How can a small protein hold on to a surface made largely of β-strands, where exposed hydrophobic side chains lie beside charged ones and backbone groups offer hydrogen bonds? That is the problem posed by the THD domain of human tumor necrosis factor ligand superfamily member 4, or OX40 ligand. An 83-residue minibinder meets it with two helices, a short strand and the loops around that strand.

Target sequence: QVSHRYPRIQSIKVQFTEYKKEKGFILTSQKEDEIMKVQNNSVIINCDGFYLISLKGYFSQEVNISLHYQKDEEPLFQLKKVRSVNSLMVASLTYKDKVYLNVTTDNTSLDDFHVNGGELILI

Starting binder: HLTFYQEILLILLELESKTEKIIAATPDEEEDDPNEKLQLVIDDDGPLGKKSKFALKRILNIVRKKKSQMEVQVAQEEAEAAQ

Folding the sequences together gives this model.
Amino acid sequence: QVSHRYPRIQSIKVQFTEYKKEKGFILTSQKEDEIMKVQNNSVIINCDGFYLISLKGYFSQEVNISLHYQKDEEPLFQLKKVRSVNSLMVASLTYKDKVYLNVTTDNTSLDDFHVNGGELILI
Amino acid sequence: HLTFYQEILLILLELESKTEKIIAATPDEEEDDPNEKLQLVIDDDGPLGKKSKFALKRILNIVRKKKSQMEVQVAQEEAEAAQ
């Protein structure tokens, strides 16, 4: 096993571009990371730690958006009735946490919903 | 055009600066809650944006450690690009 490597800061940049009602946001990653990987509609956390999170995006309609890390826990972050997000936060995440976005509307269909510049960065 | 590491460093600098401003604007409290969750949402008026000065200083120290790590990576990236 390699015993000495320079430490690398753990980071991932995830873009969310398309919303599909049966799957949620389609996530893509432009940079591979050994600690954080995109799987399905989530970022999988493979190392306990303190994470800095940047969330940006412009929505085609007003939505309620939230960022989650565990299914039955309170979200890390939520906004109601917004057309955009540009938020910066700090949170402790643990091994096997799944970070994902949830979007809802009060009375409007999400069939034509799309996002411009959807970006999630975890550091 | 910024590299990804340079982008991360700018995010860390912004977070450091905003956390420092929140600390400066936070009144000293007599008693801190040592069980207070180390979570912060910048510019949030709710409970995740309102933290004790003790918790904020701990968050700031963590942000500064990550910033220092990223500074090393950016410097290494710049040195490699200069070759």

None of these binders has been made or assayed, so all structures and binding effects are predictions. Each trial alters the template, the best design so far, and is compared with it. Replacements are always in the binder.

Trial 1. In the binder's first helix, Glu7 forms a salt bridge with target Lys13 and lies near target Glu119. In its second, Met70 touches target Ile9. What does E7R/M70Y do?

Prediction: Computed binding goes down. Arg7 pairs with Glu119 but sits near the target's positive Lys13 and Lys56, while Tyr70 adds contacts with target Ile123 and Ser11. Repulsion may outweigh these gains, though neither replacement is tested alone.

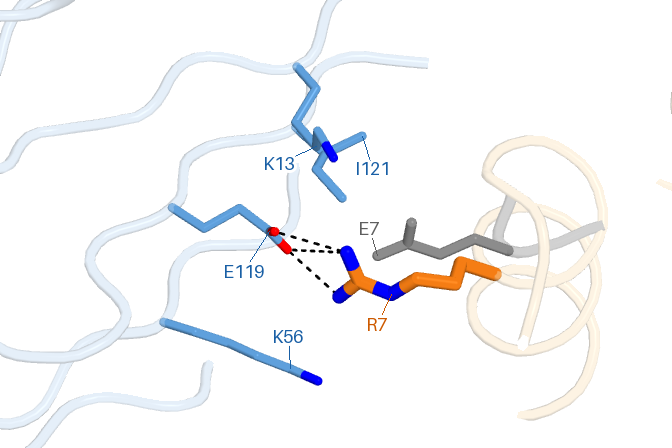
E7R among target Lys13, Lys56, Glu119 and Ile121, with the old side chain gray, the new one orange and target residues blue. In every panel, a dashed line is a polar contact in that particular model; some don't hold up in repeat predictions, and the text doesn't count them.

Trial 2. Binder Phe4 rests against target Ser11, Ile12, Lys13, Lys31 and Ile121, and Val41, on the binder's strand, against target Phe77 and Met89. How does F4W/V41W fare?

Prediction: It is a poorer predicted binder. Trp4 hydrogen-bonds to Ser11 but leaves Ile12, and Trp41 also reaches target Leu79 and Ser87. Binder Leu15 and Ile59 lose target Val90, suggesting that the added bulk disturbs packing elsewhere.

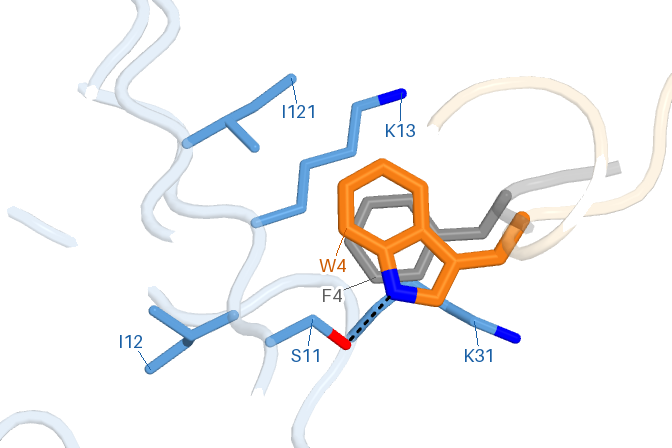
F4W with target Ser11, Ile12, Lys13, Lys31 and Ile121.

Trial 3. Asp44, in a binder loop, has no lasting contact with the target. What follows from lengthening it with D44E?

Prediction: Computed binding stays about level. Glu44 hydrogen-bonds to target Asn86, but some packing is lost elsewhere, and a bond that competes with water may be worth little.

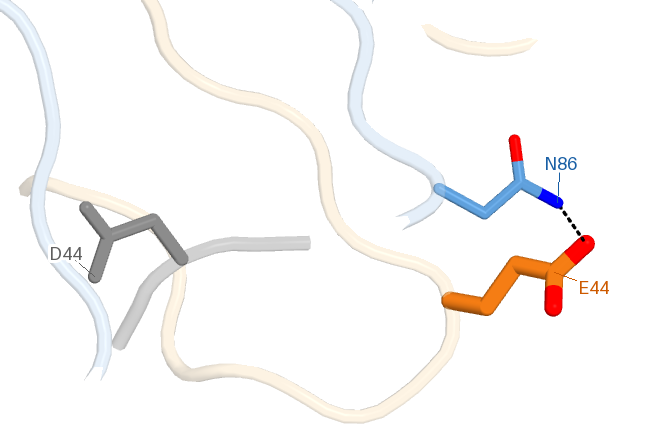
D44E near target Asn86, with the old binder laid onto the new pose.

Trial 4. Ile62, in the binder's second helix, touches target Phe50. Does I62V make a difference?

Prediction: Binding is expected to be much the same. Valine still reaches Phe50, so the extra carbon of isoleucine appears dispensable.

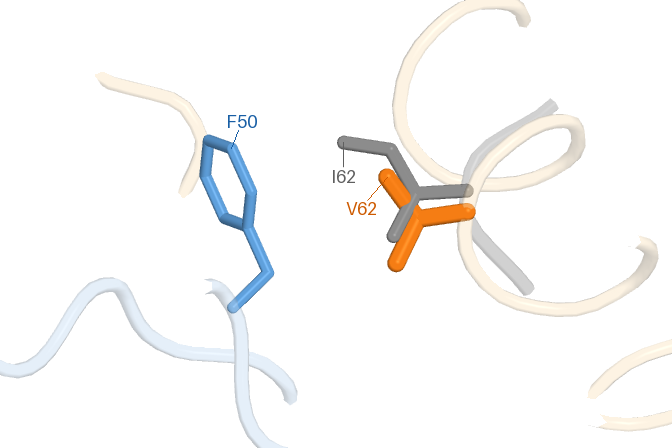
I62V beside target Phe50.

Trial 5. Leu40, on the binder's strand, pairs backbone to backbone with target Val90, and Gln69, in its second helix, grazes target Ile9. What is the effect of L40W/Q69Y?

Prediction: The pair is predicted to strengthen binding and enters the template. Trp40 keeps the backbone bond, Tyr69 settles against Ile9, and binder Asp43 and Asp44 gain hydrogen bonds to target Ser87 and Asn86. An aromatic ring plausibly covers Ile9 better than an amide does, but this trial cannot divide the credit.

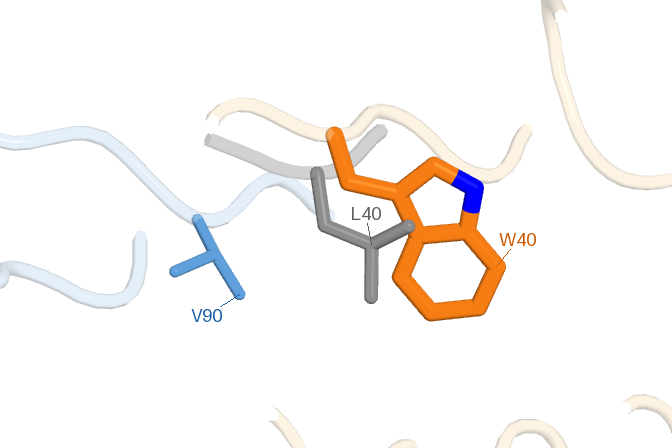
L40W beside target Val90.

Trial 6. Binder Leu38, in the loop before the strand, leans on target Phe50, and Trp40 pairs with target Val90. What happens with L38P/W40L?

Prediction: Computed binding goes down sharply. Both contacts survive, although binder Phe4 loses target Lys31 and Ile121, and binder Ile11 loses target Ser54. The local contacts do not explain so large a fall. Proline restricts the backbone and might strain the approach to the strand.

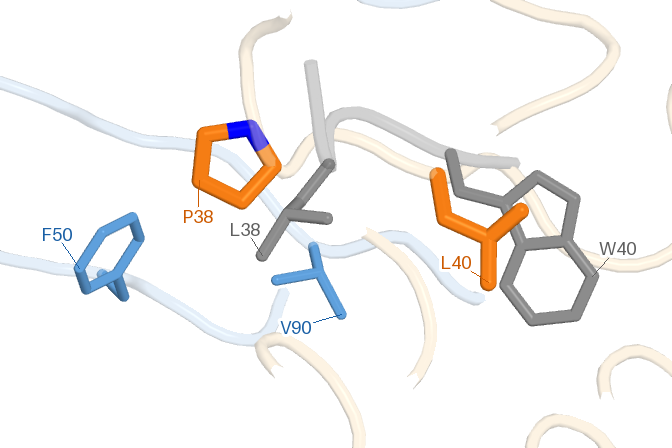
L38P and W40L with target Phe50 and Val90.

Trial 7. Binder Asp44 now hydrogen-bonds to target Asn86, while Trp40 holds the backbone of target Val90. Where does W40L/D44E lead?

Prediction: The variant is an equally good predicted binder, or nearly so. Leu40 keeps the pairing, and Glu44 touches Asn86 without the hydrogen bond. That leucine is tolerated here points to proline as the trouble in trial 6.

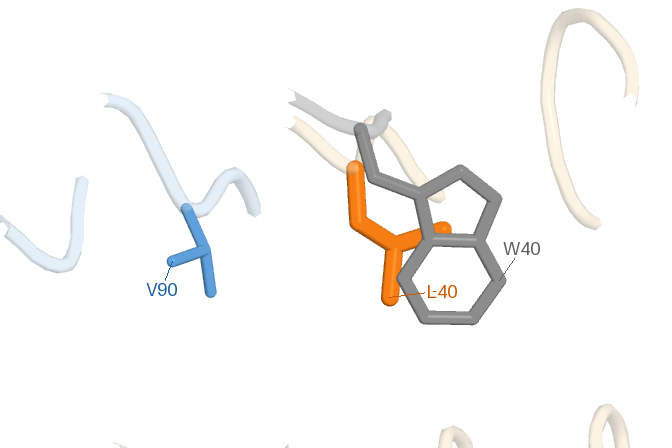
W40L next to target Val90.

Trial 8. Binder Asp43 and Asp44 hydrogen-bond to target Ser87 and Asn86, respectively. How does D43T/D44E compare?

Prediction: Computed binding goes up slightly, and both replacements are carried forward. Thr43 only brushes target Phe77, Leu79, Asn86 and Ser87, while Glu44 touches Asn86 and bonds to target Ser84. Since D44E did little earlier, threonine may be the contributor: it suits strands and removes a charge near hydrophobic residues. It is not tested alone, however.

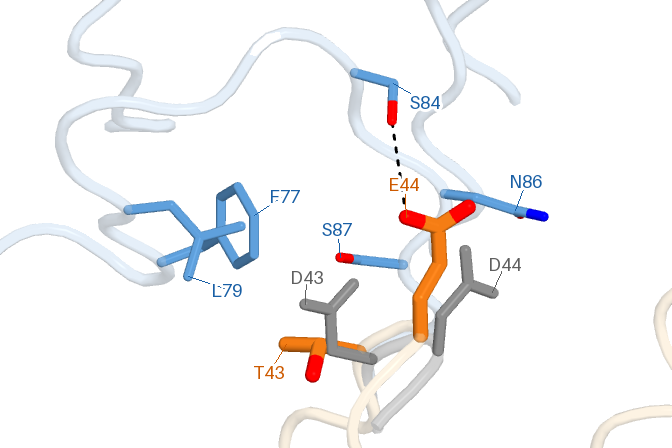
D43T and D44E with target Phe77, Leu79, Ser84, Asn86 and Ser87.

Trial 9. Leu12, in the binder's first helix, contacts target Leu52. What comes of moving its branch point with L12I?

Prediction: This is a slightly better predicted binder and becomes the template. Ile12 keeps Leu52 and also reaches target Ile123, and binder Ile59 regains target Val90. The new shape seems to fit this hydrophobic patch more closely at no change in size.

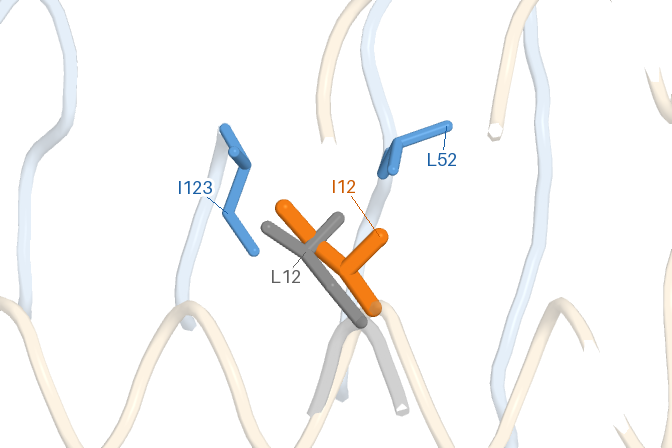
L12I with target Leu52 and Ile123.

Trial 10. Binder Gln39 bonds to the backbone of target Leu76. Binder Lys66 bonds to the backbones of target Phe50 and Ile123 and lies against target Leu52. What does Q39M/K66Y do?

Prediction: Computed binding hardly moves. Met39 gives up the hydrogen bond and touches target Leu76 and Ala91. Tyr66 preserves the lysine's bonds and adds target Ile9, but binder Ile11 and Ile12 lose Ile123, so gains and losses may cancel.

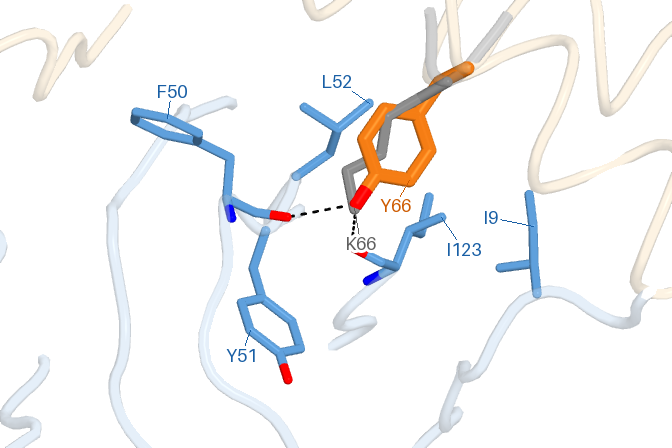
K66Y among target Ile9, Phe50, Tyr51, Leu52 and Ile123.

Trial 11. In the template, binder Tyr5 touches target Ile9, and Trp40 both pairs with and rests on target Val90. How does Y5S/W40L fare?

Prediction: No real change in binding is predicted. Ser5 makes no lasting contact, and Leu40 keeps only the backbone bond. Binder Lys66 and Leu15 pick up Ile9 and Val90, respectively, which may compensate.

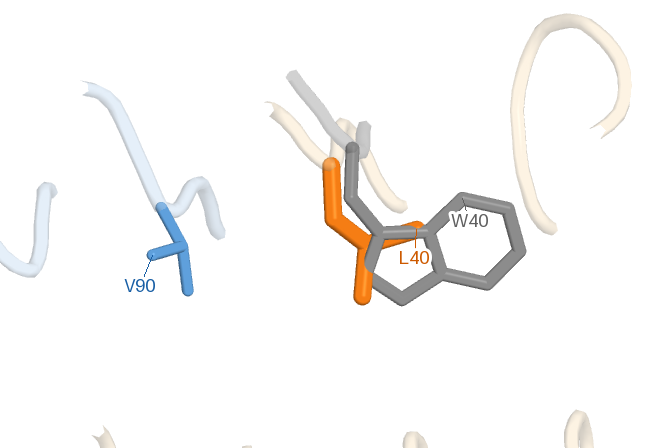
W40L shown with target Val90.

Trial 12. Binder Leu15 spans target Leu52 and Leu88, and Trp40 lies on target Val90. What about L15I/W40L?

Prediction: Computed binding holds steady. Ile15 touches the same leucines, and the strand pairing persists. Unlike at position 12, the isomer finds no additional partner, which may be why it adds nothing.

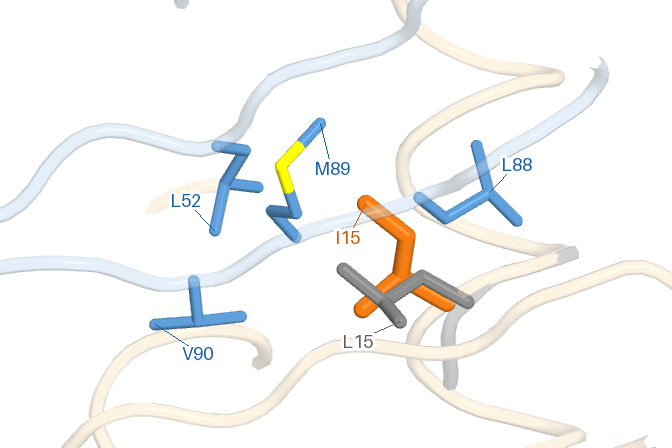
L15I with target Leu52, Leu88, Met89 and Val90.

Trial 13. Binder Ile42 pairs with the backbone of target Leu88, and Lys66 bonds to those of target Phe50 and Ile123. What follows from I42L/K66A?

Prediction: The result is a comparable predicted binder. Leu42 keeps its backbone bond, whereas Ala66 loses the lysine's bonds and scarcely reaches target Leu52. Perhaps those bonds only just repay the cost of taking a charged group out of water.

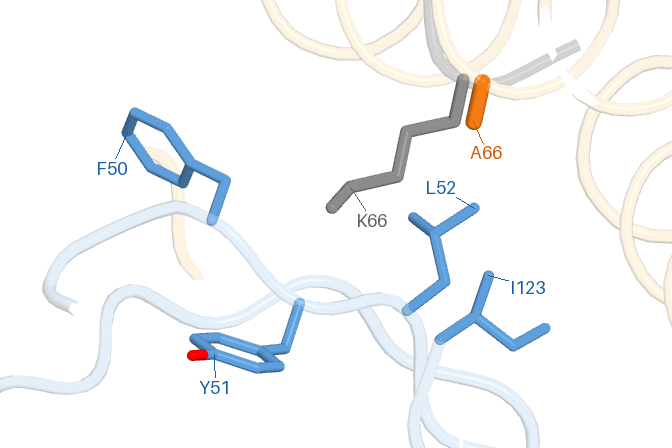
K66A with target Phe50, Tyr51, Leu52 and Ile123.

Trial 14. Binder Trp40 meets target Val90 through both packing and backbone pairing. What does W40L do alone?

Prediction: It leaves computed binding essentially unchanged. The backbone bond remains, and binder Leu15 now touches Val90. The large ring thus seems unnecessary, making Tyr69 the likelier source of the gain in trial 5 and Pro38 of the loss in trial 6.

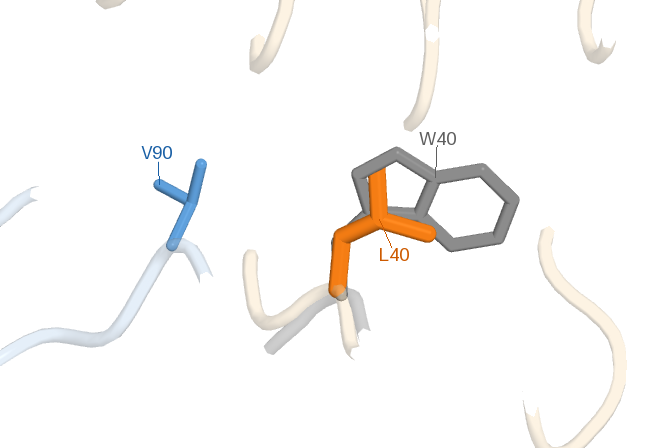
W40L opposite target Val90.

Trial 15. Binder Glu14 touches target Leu88, and Leu48, in a binder loop, touches target Phe77. How does E14V/L48F compare?

Prediction: Binding is predicted to stay about the same. Val14 still meets Leu88, and Phe48 moves to target Leu79, apparently exchanging one hydrophobic contact for another.

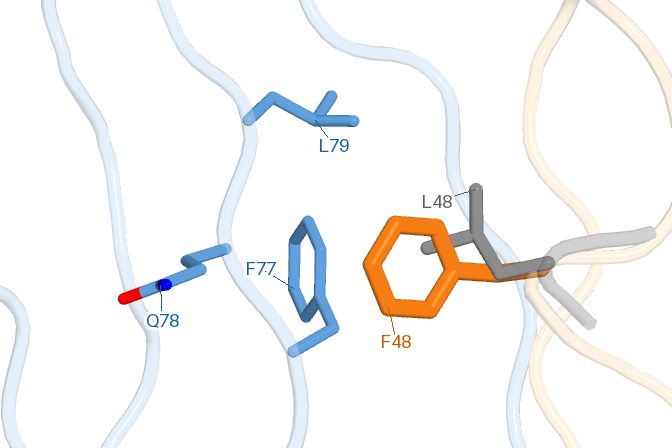
L48F with target Phe77, Gln78 and Leu79.

Trial 16. Binder Tyr5 sits against target Ile9, and Leu38 against target Phe50. What is the effect of Y5W/L38F?

Prediction: Computed binding is little altered. Trp5 adds target Arg8, and Phe38 adds target Val90 and Ala91. Binder Gln39 lets go of target Leu76, however, which may offset the wider coverage.

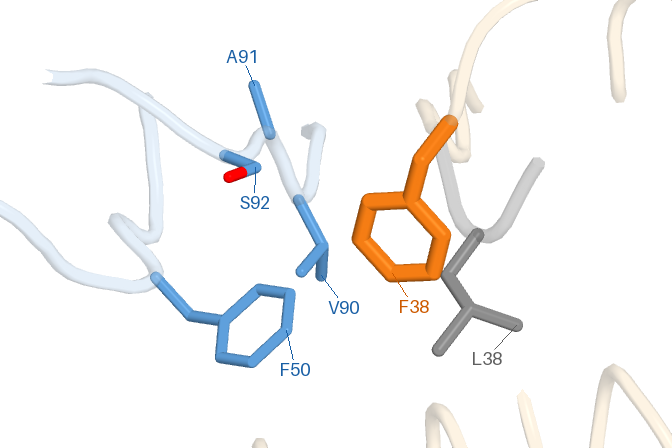
L38F with target Phe50, Val90, Ala91 and Ser92.

Trial 17. Binder Gln39 touches target Leu76 and bonds to its backbone. What happens with Q39V?

Prediction: The variant roughly matches the template in predicted binding. Val39 merely skims target Leu76 and Val90, so the glutamine's hydrogen bond probably contributes little.

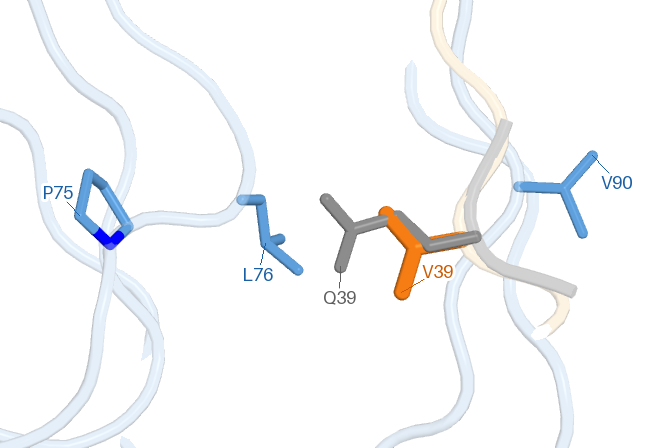
Q39V near target Pro75, Leu76 and Val90.

Trial 18. Binder Tyr5 and Leu48 cover target Ile9 and Phe77, respectively. Where does Y5S/L48K lead?

Prediction: Computed binding shows no clear shift. Both contacts disappear, but Lys48 bonds to the backbone of target Gln78, and the binder's second helix gains contacts with target Tyr6, Arg8 and Ile9. The lost packing seems either minor or replaceable.

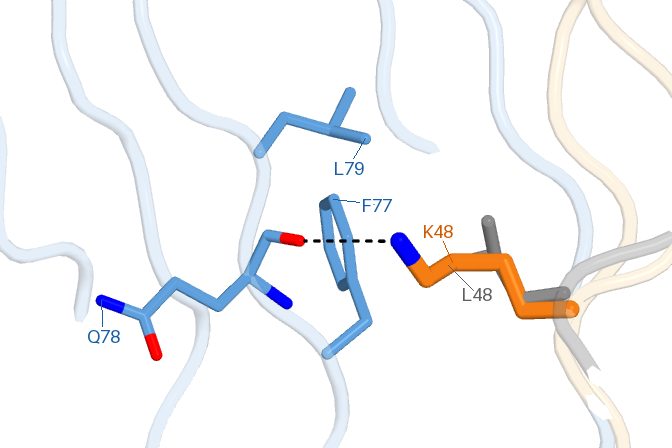
L48K with target Phe77, Gln78 and Leu79.

Trial 19. Binder Tyr5 touches target Ile9, and Ile8 touches target Ile123. What does Y5E/I8M do?

Prediction: It is neither a clearly better nor a poorer predicted binder. Glu5 forms a salt bridge with target Lys31, and Met8 spreads over target Ser11, Ile121 and Ile123. Ordering these flexible side chains may cost as much as the contacts return.

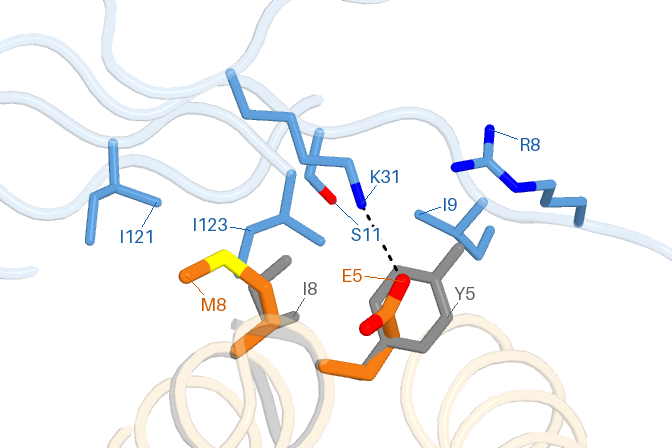
Y5E and I8M with target Arg8, Ile9, Ser11, Lys31, Ile121 and Ile123.

The best design is the template from trial 9, which carries L12I/L40W/D43T/D44E/Q69Y. It is a far better predicted binder than the start, and its interface is modelled with confidence.

Final binder: HLTFYQEILLIILELESKTEKIIAATPDEEEDDPNEKLQWVITEDGPLGKKSKFALKRILNIVRKKKSYMEVQVAQEEAEAAQ

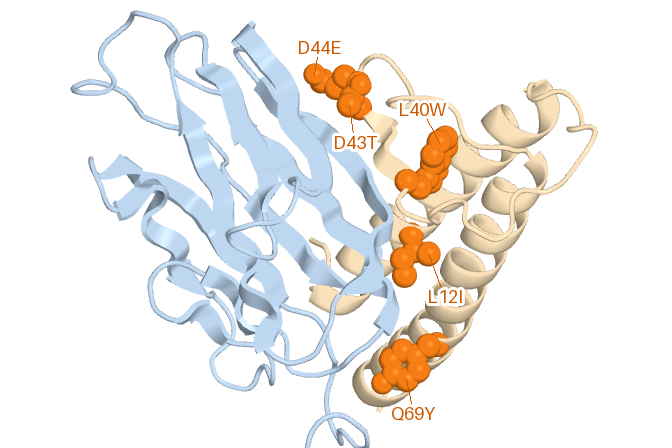
The final complex, with the target pale blue, the binder pale orange and side chains that differ from the start as orange spheres.

What does this target want from a binder? The predictions favor hydrophobic packing beside a paired strand. Aliphatic side chains at binder positions 8, 11, 12 and 15 cover target Leu52, Leu88, Ile121 and Ile123, with isoleucine slightly preferred at 12. Binder Leu38 and Ile62 cover target Phe50, and phenylalanine and valine, respectively, also serve. Binder positions 40 and 42 pair with target Val90 and Leu88 through the backbone and accept the hydrophobic side chains tried. Tyrosine at 69, near target Ile9, and threonine at 43 with glutamate at 44 are also favored, though that evidence comes from paired replacements.

Binder positions 5, 39, 48 and 66 tolerate varied chemistry, and extra contacts there bring no predicted gain. The predictions argue most strongly against proline at 38. Less certainly, they favor keeping glutamate rather than arginine at 7, beside target Lys13, and keeping binder Phe4 and Val41 rather than enlarging both to tryptophan.